# Swapping residues in a nanobody against a PTS EIIA protein

The target is a PTS EIIA type-4 domain-containing protein from Lactobacillaceae.

Target sequence: MSKLVLTSHGRFCEELKKSVELIFGEQPEIYTLPLLPEEGEADYIKKFEAIKAETNGEKLIVLADLMGGTPANQISKYVMKGEDIDLYTGMNMPMCISYLNAQMTGQPLNLINDATAGVKLLNDMLPKQ

Starting nanobody binder, numbered sequentially rather than by an antibody scheme: QVQLVESGGGLVQAGGSLRLSCAASGSDFKIIMMGWYRQAPGKQRELVAAIFNFMIIAYGDFVKGRFTISRGNAKNTVYLQMNSLSVEDTAVYYCAAVFVKRKRRNERYWGQGTQVTVSS

The two are predicted to dock like this:
């Protein structure tokens, strides 16, 4: 019932989608919303409005690269207006995987926990020589 | 074509245990989820347990620690250990798998189901 939007400074969100698709196969219902170097706020908003139109008012789950960055700040304005958007920041590949696993099973989202659980100093978990 | 074969169902007394197994067979596929759903008469099919890539596991809320999903030593095999069974667990249990083939869209497959009946 929800649609996923990945948004970032530059094309990081597009490359993240490609990386996720290497594991999960094609995901045509994942939308990407890059903020390009030549773009201003109006260009970005125009692209977001196009995604909203294409998704026909379905709930959006928006993953932004950086808390306090322009993508997150622009989408937060829609959240404050009361639009049906859940906005997450600090997006990473485990967060995207968490979304897709929940979608496959109809389970509630657990994005923050799964995203943070995927961030480890692996040295602490490896056997000593 | 992918085939899912379940086994291990049957009749058990309340408080008892059962172990279900499911093996996926076929060629040219990569499984990204295997799991179990159940459907009781007059109810919708609901998730019991799923195991994803990277040993990520999810359970339905009603499981409450009583069931455990695990991978078997044999390739593409999963088990569901069901303990402390009650009459409310009576249902047809379906194995499910989601797989991807040559990076196309993923596809879901279902087994034929195995009956679990818990008597009081």
């Amino acid at each position: 019932m929800s649609k996923l939007v990945l948004t970032s400074h530059g094309r990081f969100c597009e490359e993240l989608k490609k990386s996720v698709e290497l594991i999960f196969g094609e995901q045509p219902e994942i939308y990407t919303l890059p903020l390009l170097p030549e773009e201003g706020e109006a260009d970005y908003i125009k692209k977001f409005e196009a995604i909203k139109a294409e998704t026909n008012g379905e709930k959006l789950i928006v993953l932004a690269d950086l808390m306090g960055g322009t993508p997150a700040n622009q989408i937060s304005k829609y959240v404050m207006k009361g639009e049906d958007i859940d906005l997450y920041t600090g997006m990473n590949m485990p967060m995207c995987i968490s979304y897709l696993n929940a979608q496959m099973t109809g389970q509630p989202l657990n994005l923050i926990n799964d995203a943070t659980a995927g961030v480890k100093l692996l040295n602490d978990m490896l056997p000593k020589q | 074509q992918v085939q899912l074969v379940e086994s291990g169902g049957g009749l058990v007394q309340a408080g008892g245990s059962l172990r279900l197994s499911c093996a996926a067979s076929g060629s040219d596929f990569k499984i990204i989820m295997m799991g179990w759903y159940r459907q009781a008469p007059g109810k919708q099919r609901e998730l019991v347990a799923a195991i994803f890539n990277f040993m990520i596991i999810a359970y339905g809320d009603f499981v409450k620690g009583r069931f455990t999903i695990s991978r078997g030593n044999a390739k593409n095999t999963v088990y569901l250990q069901m303990n402390s069974l009650s009459v409310e667990d009576t249902a047809v249990y379906y194995c499910a798998a989601v797989f991807v083939k040559r990076k196309r869209r993923n596809e879901r497959y279902w087994g034929q189901g195995t009956q679990v009946t818990v008597s009081s």

Every structure and binding outcome here is computed rather than measured.

## Design 1

Problem: Binder Phe52 rests against target Asn101, Met104 and Thr105, while binder Arg104 pairs backbones with target Glu26. Does Phe52Thr + Arg104Asn weaken or strengthen binding?

Solution: It weakens predicted binding, so the starting sequence remains the working design. The variant cannot be placed reliably on the target, leaving no contacts to explain the loss.

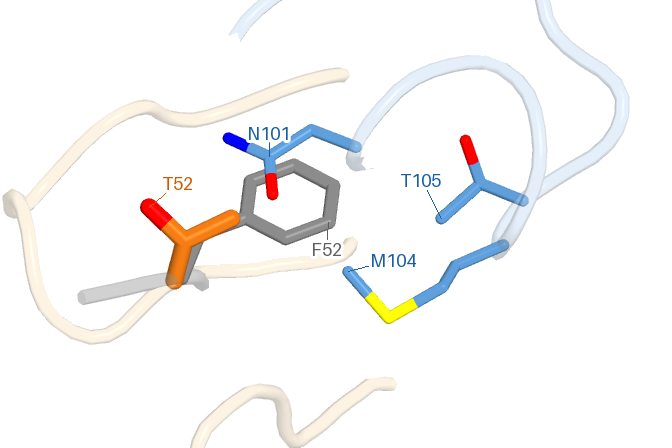
Phe52Thr overlaid on the earlier pose near target Asn101, Met104 and Thr105, with the old side chain gray, the new orange and the target blue. Here and below, any dashes link polar atoms that lie close in one sampled model; the description keeps to bonds found in a majority of the models.

## Design 2

Problem: Binder Ile32 in CDR1 touches target Phe24 and Met104, and binder Arg105 in CDR3 touches target Pro28. Is Ile32Glu + Arg105Lys neutral for binding?

Solution: No, it is predicted to be detrimental and is dropped. No trustworthy pose emerges. A charge between two hydrophobic side chains could be costly, but that swap is not tested alone.

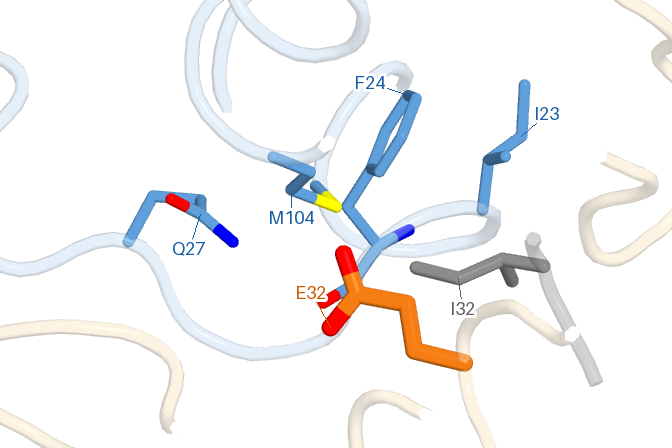
Ile32Glu beside target Ile23, Phe24, Gln27 and Met104.

## Design 3

Problem: Binder Tyr59 in CDR2 grazes target Gln107, and binder Arg105 lies against target Pro28. Would Tyr59Thr + Arg105Ile outcompete the working design?

Solution: No, it would be expected to lose, and neither swap is kept. Its position on the target is uncertain, so the cause stays open.

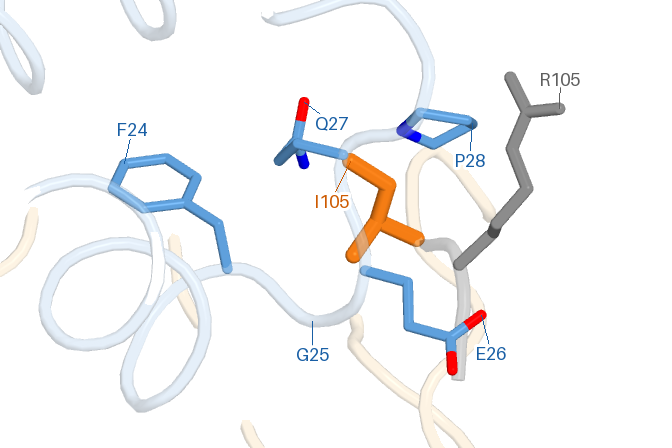
Arg105Ile beside the target stretch from Phe24 to Pro28.

## Design 4

Problem: Binder Asn106 in CDR3 hydrogen-bonds to the backbone of target Phe24. Can you tell whether Asn106Gln damages the interface?

Solution: Predicted binding benefits, and this becomes the working design. Gln106 bonds to target Gln27 instead, perhaps because an extra methylene lets its amide reach a different partner.

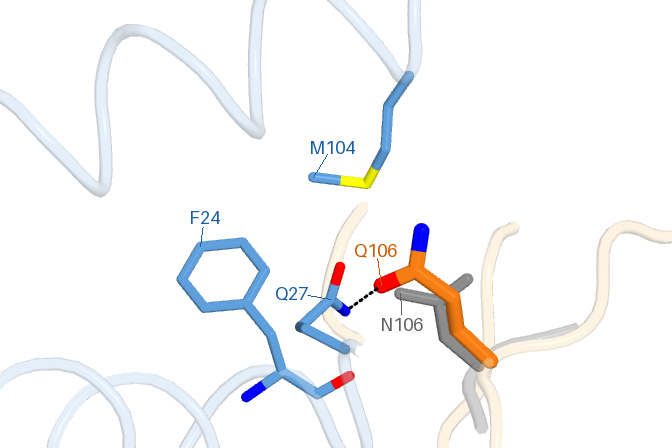
Asn106Gln near target Phe24, Gln27 and Met104.

## Design 5

Problem: Binder Lys30 in CDR1 has no stable contact, and binder Ile56 in CDR2 only brushes target Ile97 and Asn101. Is binding gained or reduced with Lys30Arg + Ile56Trp?

Solution: Gained, by prediction, and both swaps are kept. Arg30 finds no steady partner here, while Trp56 spreads across target Pro94, Ile97, Ser98 and Asp114. Its broad indole probably covers helical surface that isoleucine cannot reach, though the pair shares the credit.

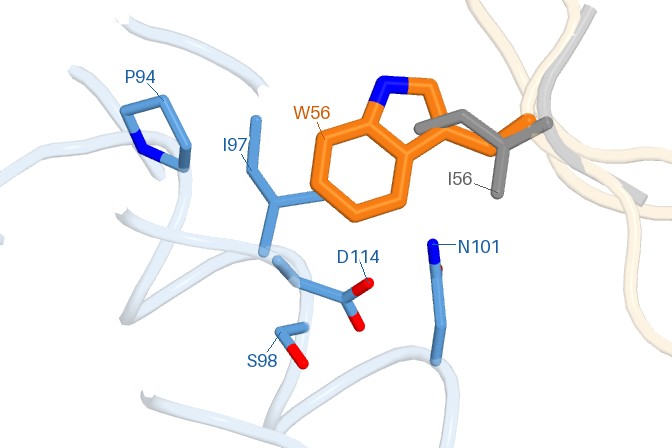
Ile56Trp among target Pro94, Ile97, Ser98, Asn101 and Asp114.

## Design 6

Problem: Binder Asn53 in CDR2 grazes target Ile23, and binder Arg104 now only skims target Gly25 and Glu26. Does Asn53Val + Arg104Lys weaken or strengthen binding?

Solution: It strengthens modelled binding, and both swaps carry forward. Binder Val53 meets target Phe24, binder Phe54 gains target Ile97, and binder Lys103 and Lys104 form backbone hydrogen bonds with target Glu26. Valine plausibly suits this nonpolar patch better than an amide, and the backbone pairing may also help.

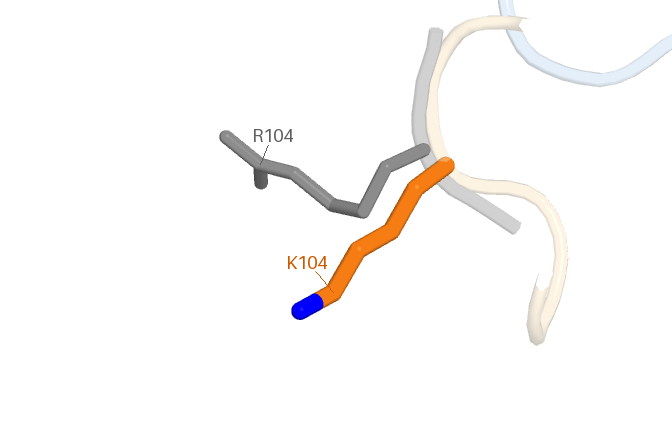
Arg104Lys, with no target residue close enough to be drawn.

## Design 7

Problem: In the binder's CDR2, Phe52 covers target Asn101, Met104 and Thr105, while Ala58 lacks a steady partner. Is Phe52Asn + Ala58Thr neutral as far as binding goes?

Solution: No, it is computed to be beneficial and becomes the working design. Both new residues hydrogen-bond to target Asn101, and Thr58 also touches target Thr105 and Gln107. Satisfying the target's amide may be worth more than covering it with a ring.

Nearby, binder Met33, Tyr37 and Phe54 gain contacts with target Met104, Thr105 and Phe24, respectively. Binder Leu47, Val53 and Trp56 lose theirs with target Thr105, Phe24 and Pro94.

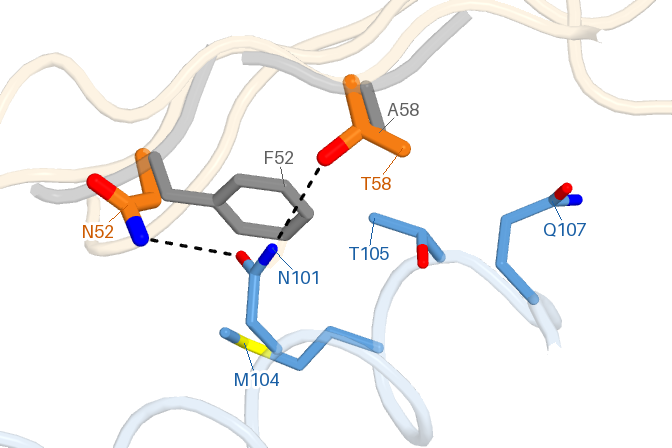
Phe52Asn + Ala58Thr beside target Asn101, Met104, Thr105 and Gln107.

## Design 8

Problem: Binder Met55 in CDR2 makes no lasting contact, and binder Arg105 leans on target Pro28. Would Met55Gly + Arg105Lys outcompete the working design?

Solution: Plausibly not; they look evenly matched in the prediction, so the working design stands. Gly55 also lacks a partner and Lys105 still meets target Pro28, which may explain the tie.

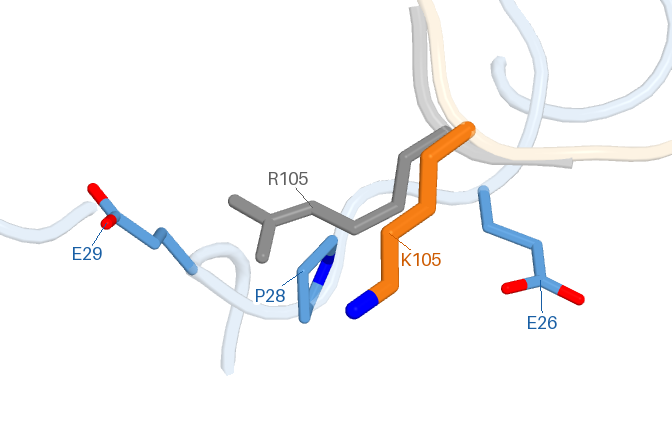
Arg105Lys near target Glu26, Pro28 and Glu29.

## Design 9

Problem: Binder Phe54 in CDR2 touches target Ile23, Phe24 and Ile97. In the binder's CDR3, Val98 meets target Met104, Lys101 has no steady partner, and Arg105 meets target Pro28. Does Phe54Leu + Val98Ile + Lys101Thr + Arg105Lys damage the interface?

Solution: No, binding is expected to benefit, and all four swaps are adopted. Leu54 keeps target Phe24 and Ile97, Ile98 keeps target Met104, Thr101 stays free, and Lys105 grazes target Glu26. Binder Val53 and Gln106 now engage target Phe24, while target Glu26 gains packing from binder Lys104 and loses its bond to binder Lys103. A better hydrophobic fit is possible, but no single swap can be credited.

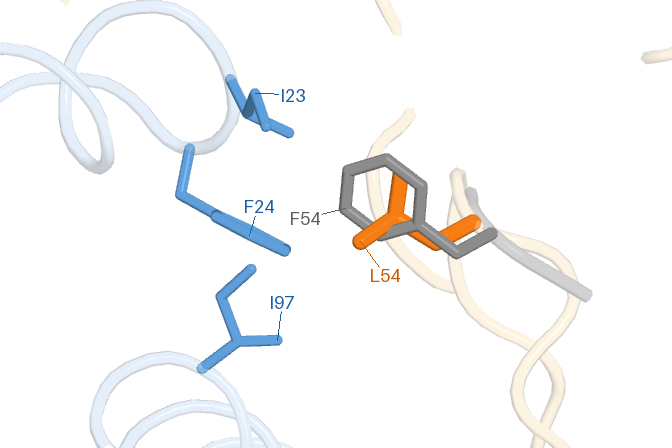
Phe54Leu beside target Ile23, Phe24 and Ile97.

## Design 10

Problem: Binder Arg30 now hydrogen-bonds to the backbone of target Ile23, and binder Asn52 bonds to target Asn101. Is binding gained or reduced with Arg30Glu + Asn52Ile?

Solution: Greatly reduced, by prediction, so the pair is discarded. Glu30 has no stable contact, and Ile52 touches target Asn101 and Thr105 without bonding. Binder Met33 and Leu54 lose their packing, despite gains at binder Leu47 and Val53. Neither new side chain normally donates a hydrogen bond, which likely contributes.

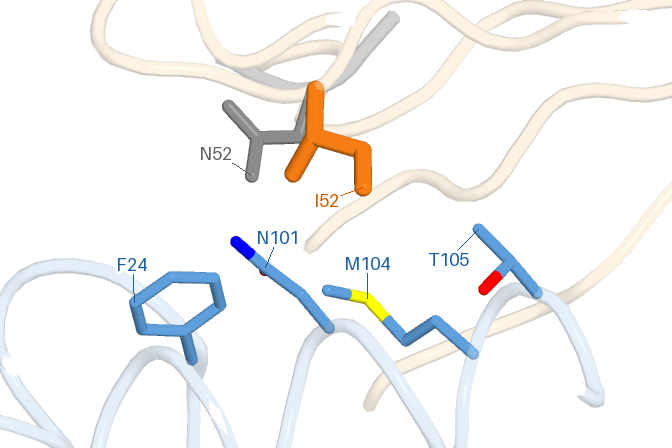
Asn52Ile near target Phe24, Asn101, Met104 and Thr105.

## Design 11

Problem: Binder Gln106 currently bonds to the backbone of target Phe24. Does Gln106Ser weaken or strengthen binding?

Solution: Neither; predicted binding is steady, and glutamine stays. The shorter serine makes no lasting contact, so this bond seems dispensable in the present design, despite the earlier gain at this position.

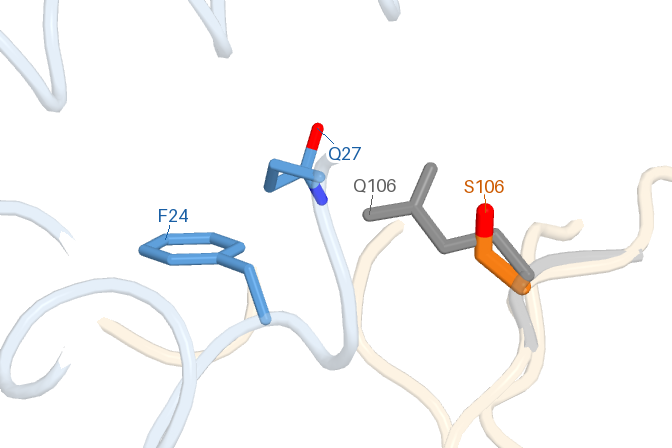
Gln106Ser near target Phe24 and Gln27.

## Design 12

Problem: Binder Leu54 touches target Phe24 and Ile97, while binder Trp56 spans target Pro94, Ile97, Ser98, Asn101 and Asp114. Is Leu54Phe + Trp56Ile a neutral change?

Solution: No, it is predicted to be highly detrimental and is rejected. Phe54 adds target Ile23, but Ile56 merely brushes target Asn101. Binder Tyr37 also loses its bond to target Thr105, and binder Val53 leaves target Phe24. Uncovering the surface beneath the indole is a likely cost.

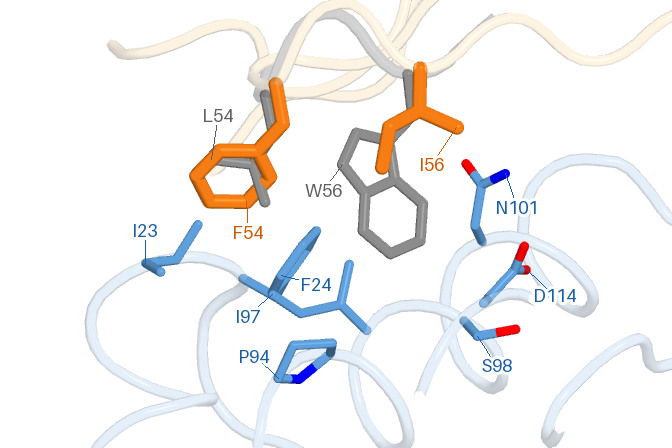
Leu54Phe + Trp56Ile with target Ile23, Phe24, Pro94, Ile97, Ser98, Asn101 and Asp114.

## Design 13

Problem: Binder Thr58 bonds to target Asn101 and touches target Thr105 and Gln107, while binder Lys103 skims target Glu26. Would Thr58Asn + Lys103His outcompete the working design?

Solution: Plausibly not; they are modelled as about equal, and neither swap is kept. Asn58 preserves the bond and the target Thr105 contact, and His103 remains marginal. Either small polar residue seems adequate at binder position 58.

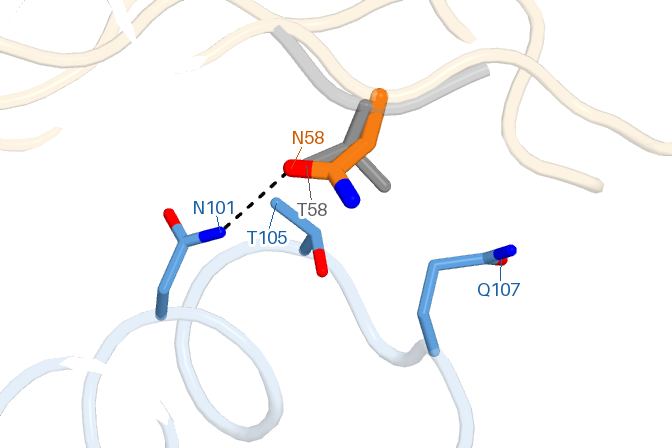
Thr58Asn beside target Asn101, Thr105 and Gln107.

## Design 14

Problem: Binder Leu54 sits against target Phe24 and Ile97, and binder Lys105 hardly reaches target Glu26. Can you tell whether Leu54Phe + Lys105Tyr damages the interface?

Solution: Yes, computed binding suffers, so the working design stands. Phe54 again adds target Ile23, Tyr105 stays peripheral, and binder Lys104 stops packing against target Glu26. The contacts do not clearly explain the loss. Its smaller size than in Design 12 suggests that removing tryptophan mattered there.

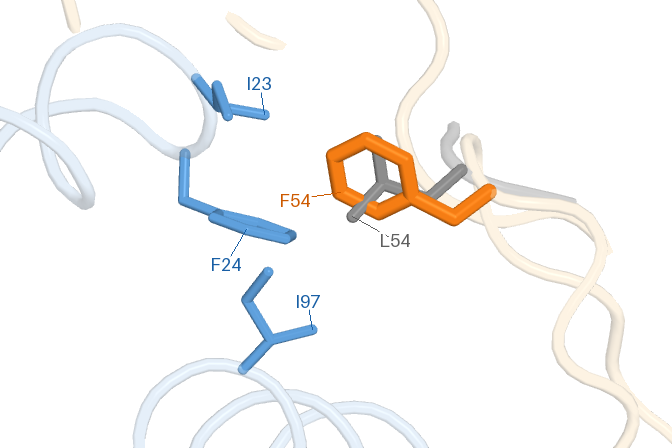
Leu54Phe near target Ile23, Phe24 and Ile97.

## Design 15

Problem: Binder Leu54 contacts target Phe24 and Ile97, and binder Trp56 covers the helical surface around target Ser98. Is binding gained or reduced with Leu54Tyr + Trp56Leu?

Solution: Sharply reduced in the prediction, and both swaps are dropped. Tyr54 trades target Phe24 for Ile23, while Leu56 retains only target Asn101 and Asp114. Lost indole coverage is again a plausible cause, though tyrosine may contribute.

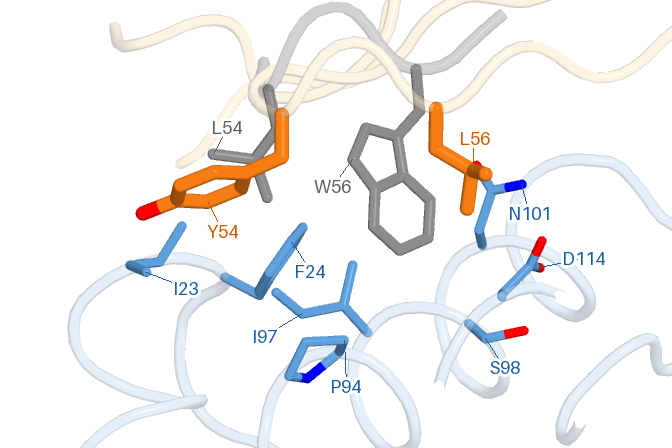
Leu54Tyr + Trp56Leu with target Ile23, Phe24, Pro94, Ile97, Ser98, Asn101 and Asp114.

## Design 16

Problem: Binder Leu54 bridges target Phe24 and Ile97, and binder Tyr59 lightly touches target Gln107. Does Leu54Ile + Tyr59Leu weaken or strengthen binding?

Solution: Neither; modelled binding holds, and the working design is unchanged. Ile54 keeps only target Ile97, and Leu59 has no steady partner. A similarly sized aliphatic residue apparently suffices at binder position 54.

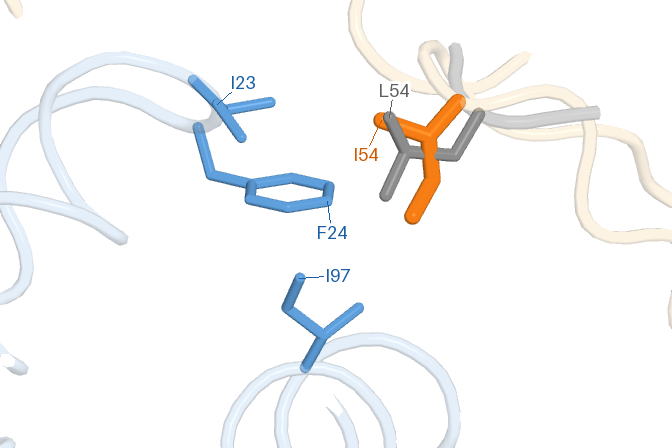
Leu54Ile beside target Ile23, Phe24 and Ile97.

## What the predictions favor

Design 9 is the best overall, with a confidently modelled interface and far better predicted binding than the start. It accumulates the swaps from Designs 4, 5, 6, 7 and 9.

Final sequence: QVQLVESGGGLVQAGGSLRLSCAASGSDFRIIMMGWYRQAPGKQRELVAAINVLMWITYGDFVKGRFTISRGNAKNTVYLQMNSLSVEDTAVYYCAAIFVTRKKKQERYWGQGTQVTVSS

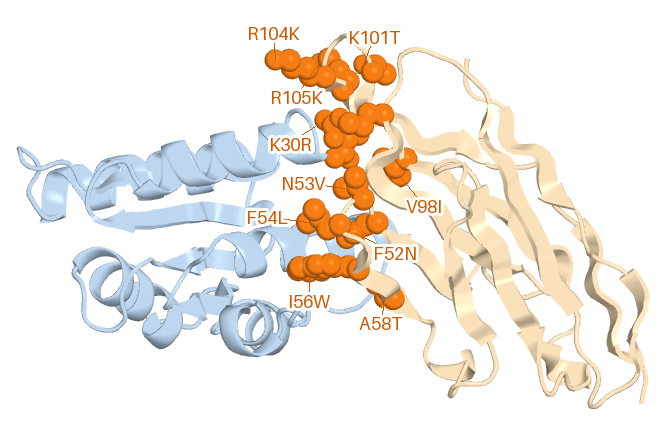
The final complex, with the target pale blue, the binder pale orange and side chains that differ from the start as orange spheres.

The predictions favor tryptophan at binder position 56, spread over the helical surface around target Ile97 and Ser98. They also favor aliphatic side chains against target Phe24, Ile97 and Met104, supplied by binder Ile32, Met33, Val53, Leu54 and Ile98.

Target Asn101 appears to want small hydrogen-bonding partners: asparagine at binder position 52, and threonine or asparagine at 58. Binder Arg30, Tyr37, Lys104 and Arg108 add bonds to the target's backbone, while binder positions 55, 59, 103 and 106 tolerate at least some change.

Most swaps come in groups, so the cautions are inferences. In the binder, the predictions argue against shrinking Trp56, placing an aromatic ring at 54, introducing glutamate at 30 or 32, or replacing Asn52 with a nonpolar side chain.